Student: The target is the U3 small nucleolar RNA-associated protein 6 homolog C-terminal domain-containing protein from Ostreidae.

Target sequence: RLQHLKPLSLGFYHLYIQLEKAQAKQKIKFLRTAYEDAVKEFGSSNPGIWIDYIRLESEHPDGNAESAAQIHFRALRRLEGEANEKFVTQHTLLQTGHIN

Starting minibinder sequence: SIDEEIERTMEEIFNILSTLTTEVVSGVNAVDAKEEKSEEDEESLRTLDEMMNILKELIRIVLELNEIVEEIAAAQ

Tutor: Every structure and binding outcome we discuss comes from computation, not from experiment.

Student: How does the binder fare with isoleucine in place of Glu11 and aspartate in place of Ala73?

Tutor: The pair is predicted to be neutral. Ile11 rests on the target's Leu8 as the glutamate does, and Asp73 meets its Leu2 more fully than alanine. Nearby, the salt bridge from binder Asp3 to target Arg1 is lost. The starting design remains the parent sequence, which changes only when a candidate ranks better.

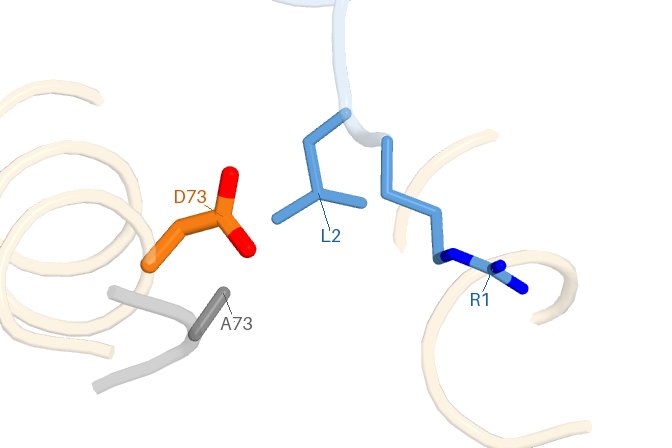
Aspartate (orange) in place of Ala73 (gray), with target Arg1 and Leu2 in blue. Only one of the repeated predictions is pictured each time, with dashes for its possible hydrogen bonds; a bond that most other predictions lack is treated as absent in the text.

Student: What about isoleucine in place of Glu7 and valine in place of Thr21?

Tutor: This candidate ranks about the same. Ile7 still touches target Leu2 but cannot make the glutamate's hydrogen bonds to the target backbone. Val21 keeps the threonine's contacts with target Leu15 and Leu19 and adds Gln18, so gains and losses may cancel.

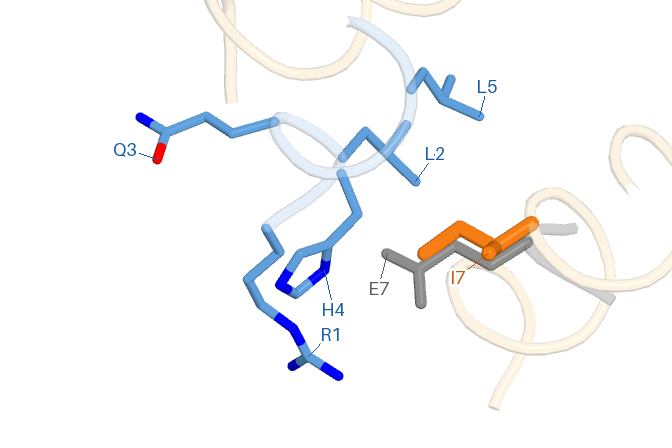
Isoleucine in place of Glu7, with target Arg1 through Leu5.

Student: And threonine in place of Met52?

Tutor: No change in affinity is expected. The shorter threonine still reaches the target's Leu19 and Gln23, which suggests that methionine's length is unnecessary here.

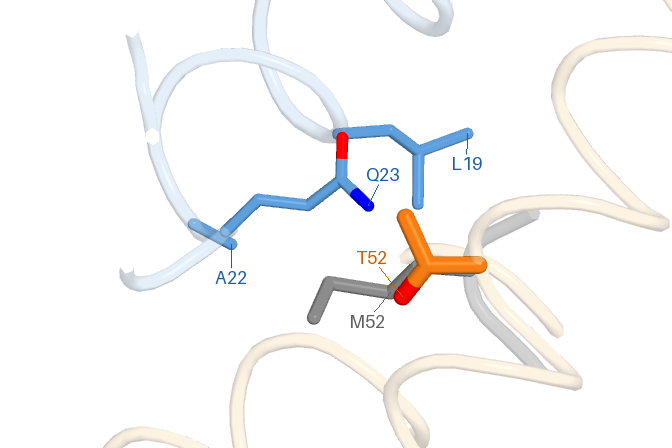
Threonine in place of Met52, with target Leu19, Ala22 and Gln23.

Student: What happens with tryptophan in place of Ile59 and aspartate in place of Ala73?

Tutor: The candidate ranks far worse. Ile59, on the binder's second helix, nestles among target Phe12, Leu15 and Tyr16. The mutant cannot be placed reliably on the target, so its contacts are unknown. Since Asp73 also appears in a neutral candidate, the likelier culprit is tryptophan's bulk.

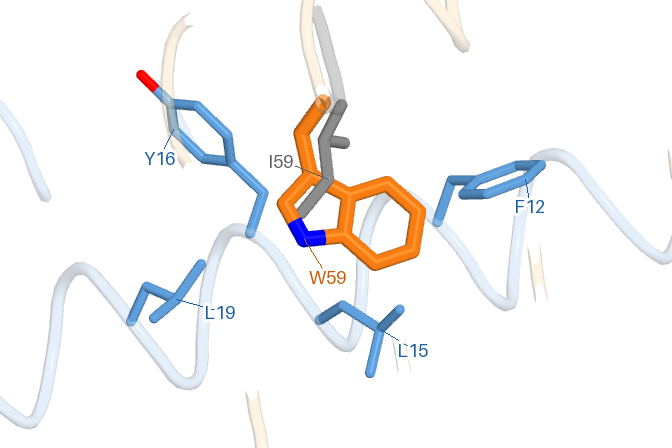
Tryptophan in place of Ile59, laid onto the parent's pose, with target Phe12, Leu15, Tyr16 and Leu19.

Student: How about isoleucine in place of Val25 and lysine in place of Ile59?

Tutor: These are predicted to be strongly deleterious, and no trustworthy bound structure emerges. Val25 touches only target Ala22, and isoleucine is a conservative replacement. I suspect the cost of burying lysine's charge among hydrophobic side chains, though the mutations are not separated.

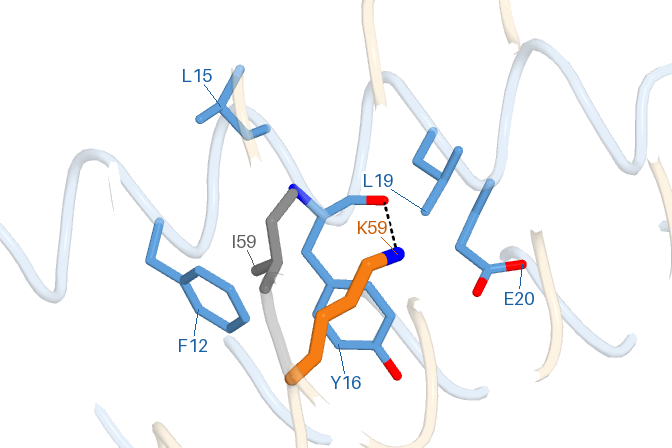
Lysine in place of Ile59, with target Phe12, Leu15, Tyr16, Leu19 and Glu20.

Student: What of lysine in place of Leu17 and glutamate in place of Asp49?

Tutor: They are expected to reduce affinity sharply. In the parent sequence, Leu17 lies against target Phe12 and Asp49 hydrogen-bonds to target Gln23. The mutant's placement is too uncertain to read. A charge beside the aromatic ring could be responsible, as could a longer acid that fits Gln23 poorly.

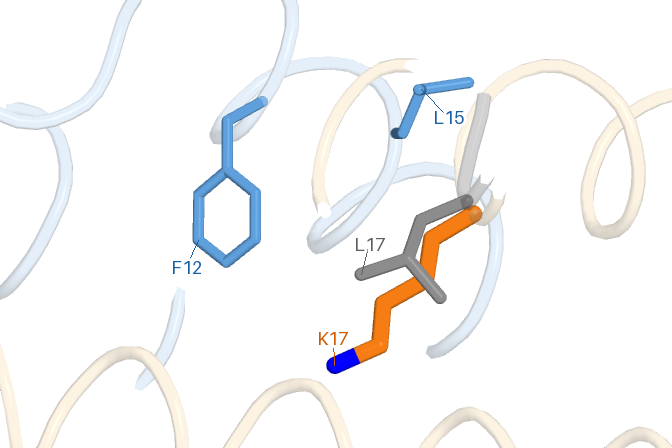
Lysine in place of Leu17, with target Phe12 and Leu15.

Student: Suppose the binder has alanine in place of Met52 and lysine in place of Glu67.

Tutor: That ranks better and becomes the parent sequence. Ala52 keeps touching target Gln23 but gives up Leu19, which the binder's Val24 now reaches. Glu67 has no stable partner, whereas Lys67 grazes target Tyr13 and Glu41. Removing a negative charge near Glu41 plausibly helps, but neither mutation can take the credit alone.

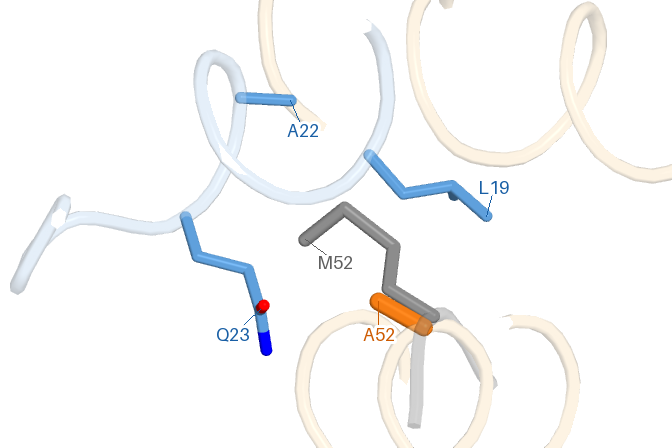
Alanine in place of Met52, with target Leu19, Ala22 and Gln23.

Student: What does isoleucine in place of Asn66 do?

Tutor: It is predicted to be neutral. The asparagine's hydrogen bond to the backbone of target Leu5 goes, while isoleucine leans on both Leu5 and Phe12. Added hydrophobic contact may repay the lost bond.

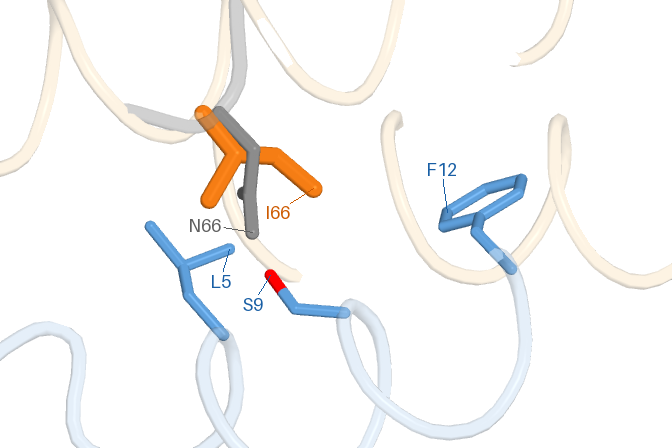
Isoleucine in place of Asn66, with target Leu5, Ser9 and Phe12.

Student: And glutamine in place of Ala52, with methionine in place of Lys56?

Tutor: This candidate ranks worse. Methionine covers target Tyr16, Leu19 and Glu20 as lysine does, but forfeits the salt bridge to Glu20 and the hydrogen bond to Gln23. Gln52 adds a hydrogen bond to the backbone of target Leu19, apparently too little to compensate. The missing charge is the likely cause, although Gln52 could contribute.

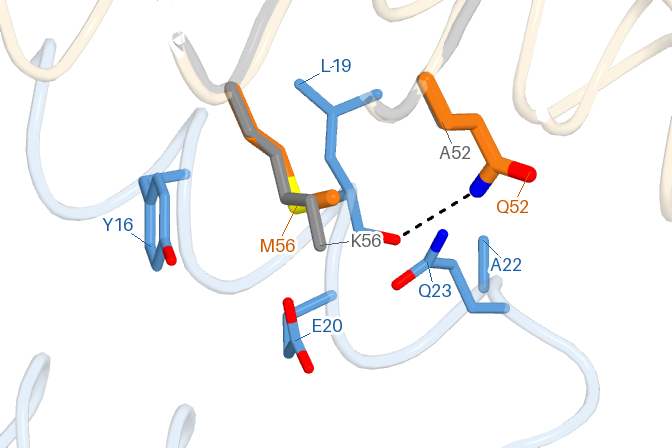
Methionine in place of Lys56 and glutamine in place of Ala52, with target Tyr16, Leu19, Glu20 and Gln23.

Student: How does glycine in place of Phe14 fare?

Tutor: It ranks about level with the parent sequence. Phe14, on the binder's first helix, spans target Leu8, Gly11, Phe12 and Leu15, while glycine only brushes the last two. Losing so much packing usually hurts, and the contacts do not explain this tolerance.

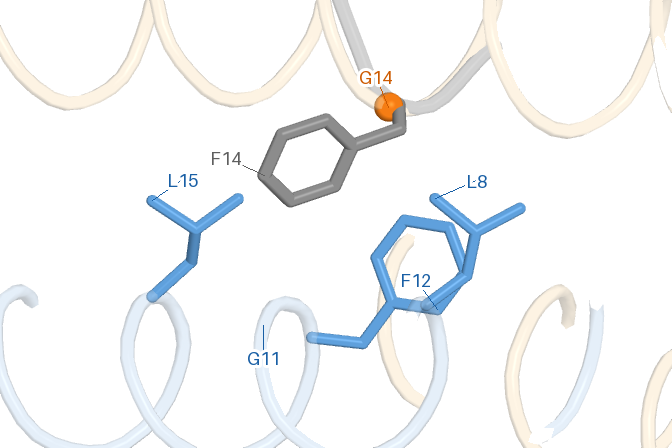
Glycine in place of Phe14, with target Leu8, Gly11, Phe12 and Leu15.

Student: What about valine in place of Ile59?

Tutor: Valine is expected to enhance affinity, and it joins the parent sequence. One carbon smaller, it stays against target Phe12 and Tyr16 and lets go of Leu15. Farther along the helix, binder Lys67 gains a hydrogen bond to target Tyr13, and binder Glu70 gains one to the backbone of target Lys6. A compact hydrophobic residue may let the helix settle better, which fits the poor showing of the tryptophan and lysine candidates.

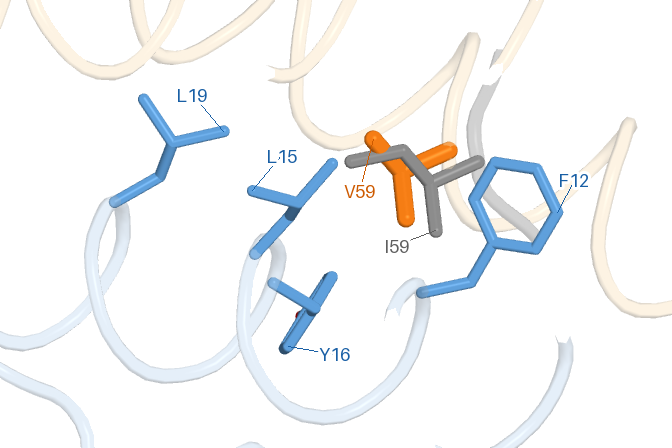
Valine in place of Ile59, with target Phe12, Leu15, Tyr16 and Leu19.

Student: And phenylalanine in place of Met10?

Tutor: The mutation is predicted to be neutral. Either hydrophobic side chain sits against target Leu5, and the ring finds no additional partner.

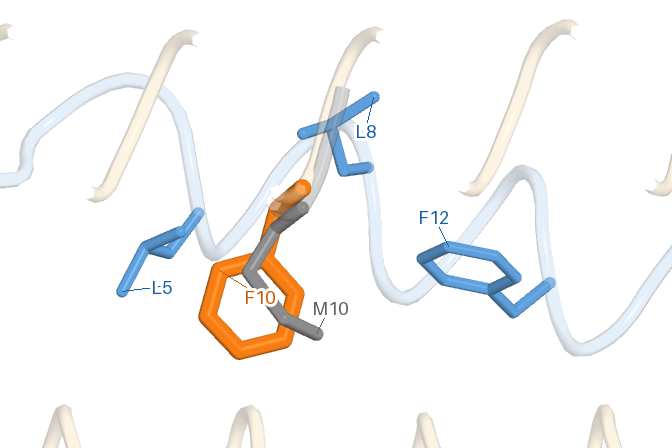
Phenylalanine in place of Met10, with target Leu5, Leu8 and Phe12.

Student: What comes of methionine in place of Asp3 and leucine in place of Asp49?

Tutor: The candidate ranks far worse. Met3 loses the aspartate's contact with target Leu2, and the binder's Ile6 and Glu7 leave that leucine too. At the other end, Leu49 keeps a backbone hydrogen bond to target Gln23 but loses the side-chain one, while new contacts form around target Lys25 and Gln26. The binder may be tipping toward that end, and either mutation could be responsible.

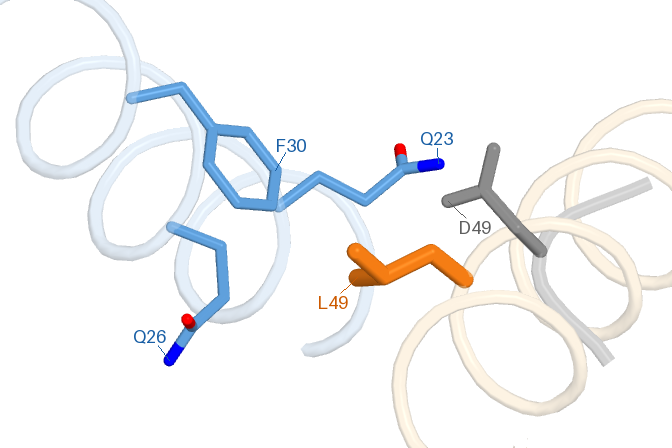
Leucine in place of Asp49, with target Gln23, Gln26 and Phe30.

Student: How does serine in place of Glu70 compare?

Tutor: It ranks about the same. Serine scarcely reaches target Leu5 and drops the hydrogen bond to the target's Lys6 backbone. It also removes a negative charge near target Glu41, which may offset those losses.

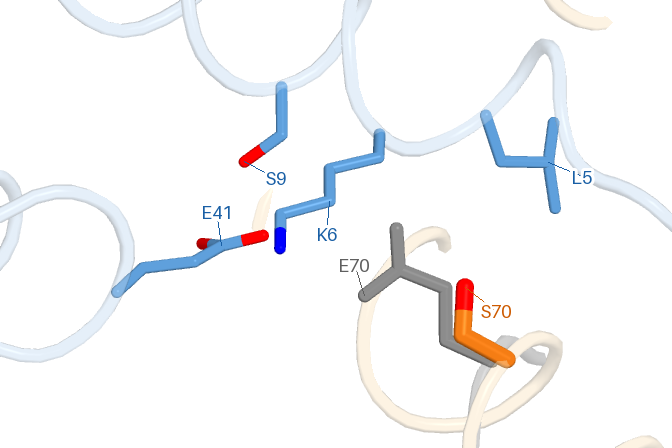
Serine in place of Glu70, with target Leu5, Lys6, Ser9 and Glu41.

Student: What about histidine in place of Glu11 and methionine in place of Ser18?

Tutor: Predicted affinity is essentially unchanged. His11 touches target Leu8 and Met18 touches target Leu15, the same partners as before.

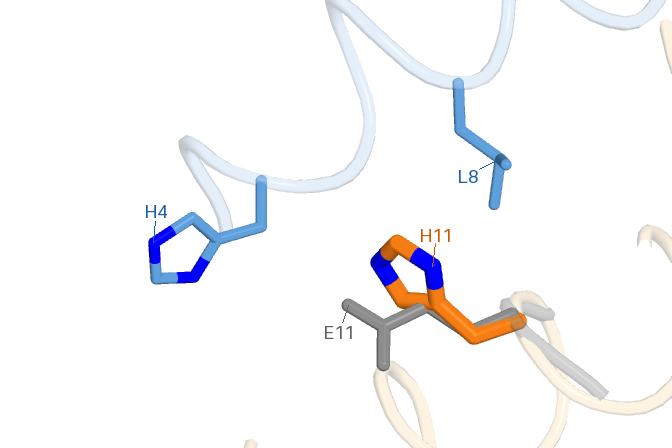
Histidine in place of Glu11, with target His4 and Leu8.

Student: And tyrosine in place of Leu63?

Tutor: That is predicted to be neutral. Tyrosine retains leucine's contacts with target Ser9, Phe12 and Tyr13, and adds hydrogen bonds to Tyr13 and Glu41. However, the binder's Lys67 loses its own bond to Tyr13, so the new bonds may largely substitute for an existing one.

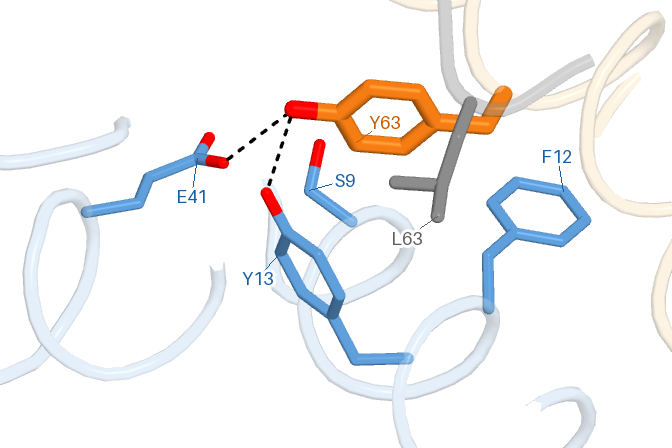
Tyrosine in place of Leu63, with target Ser9, Phe12, Tyr13 and Glu41.

Student: What happens with threonine in place of Val62 and histidine in place of Lys67?

Tutor: The pair is predicted to be beneficial, and both enter the parent sequence. Threonine, shaped much like valine, stays on target Phe12. His67 exchanges lysine's hydrogen bond to target Tyr13 for a hydrogen bond and close contact with target Glu41. Binder Val59 also reaches target Leu15. Engaging Glu41 is a plausible explanation, but no candidate isolates it.

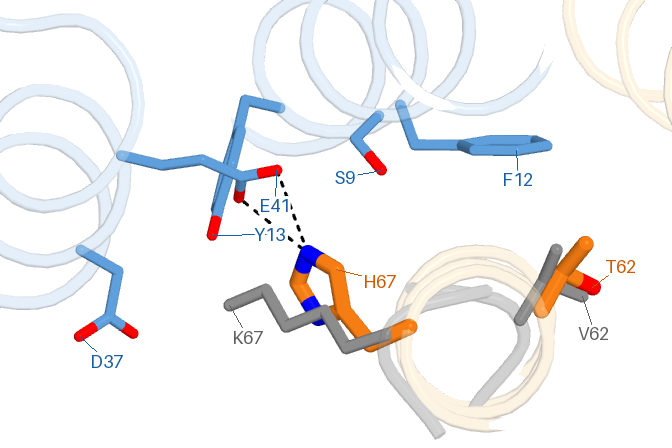
Histidine in place of Lys67 and threonine in place of Val62, with target Phe12, Tyr13 and Glu41.

Student: How about alanine in place of Asp3 and leucine in place of Glu70?

Tutor: The ranking hardly moves. Ala3 gives up the salt bridge to target Arg1 but stays on Leu2. Leu70 keeps the contacts with target Leu5 and Lys6 without putting an acid near Glu41. A lost attraction and a relieved repulsion may balance.

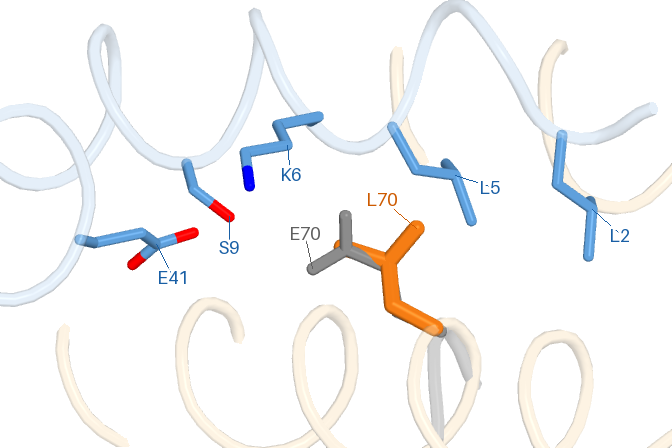
Leucine in place of Glu70, with target Leu5, Lys6 and Glu41.

Student: And asparagine in place of Glu11?

Tutor: It is predicted to be neutral. Asparagine meets target Leu8 just as glutamate, isoleucine and histidine do, so this position seems indifferent to their chemistry.

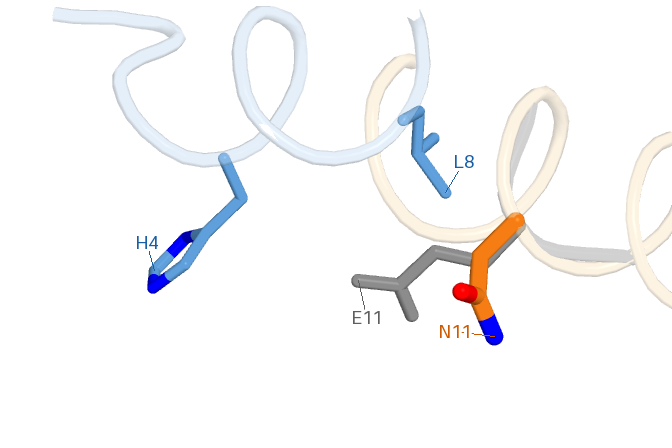
Asparagine in place of Glu11, with target His4 and Leu8.

Student: Which candidate ranks best overall?

Tutor: The one with alanine in place of Met52, valine in place of Ile59, threonine in place of Val62 and histidine in place of Glu67. It ranks far better than the start, and its interface is predicted with confidence.

Its sequence is: SIDEEIERTMEEIFNILSTLTTEVVSGVNAVDAKEEKSEEDEESLRTLDEMANILKELVRITLELNHIVEEIAAAQ

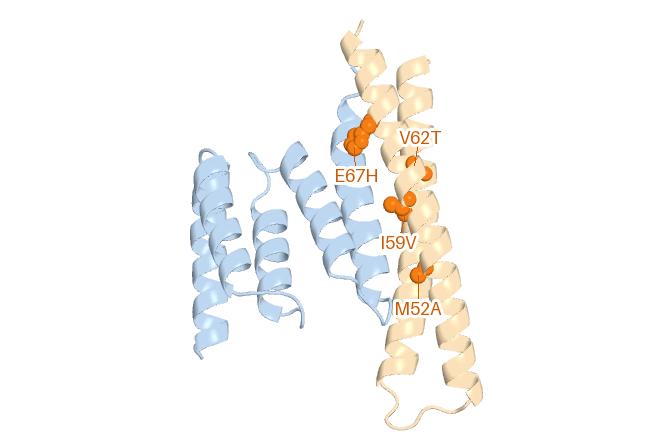
The whole final complex, with the target pale blue, the binder pale orange and side chains that differ from the start as orange spheres.

Student: So what does this target want from a binder?

Tutor: The predictions favor two helices covering the target's hydrophobic stripe of Leu2, Leu5, Leu8, Phe12, Leu15, Tyr16 and Leu19. At the center, binder position 59 does best with a small hydrophobic residue, valine being the only improvement seen in isolation. Beside it, the binder's Thr62 and Leu63 help surround target Phe12, and alanine is enough at position 52.

Around that core, they favor matched polar groups: lysine at 56 for target Glu20, aspartate at 49 and asparagine at 53 for target Gln23, and histidine at 67 for target Glu41. These preferences are less certain, since they rest on paired mutations or, for Asn53, on contacts alone. Binder positions 10, 11, 14, 63, 66 and 70 tolerate the replacements discussed.

The predictions argue against a bulky or charged residue at 59, and more tentatively against a charge at 17, replacing Asp49 or Lys56, or letting the start of the first helix lose its hold on target Leu2.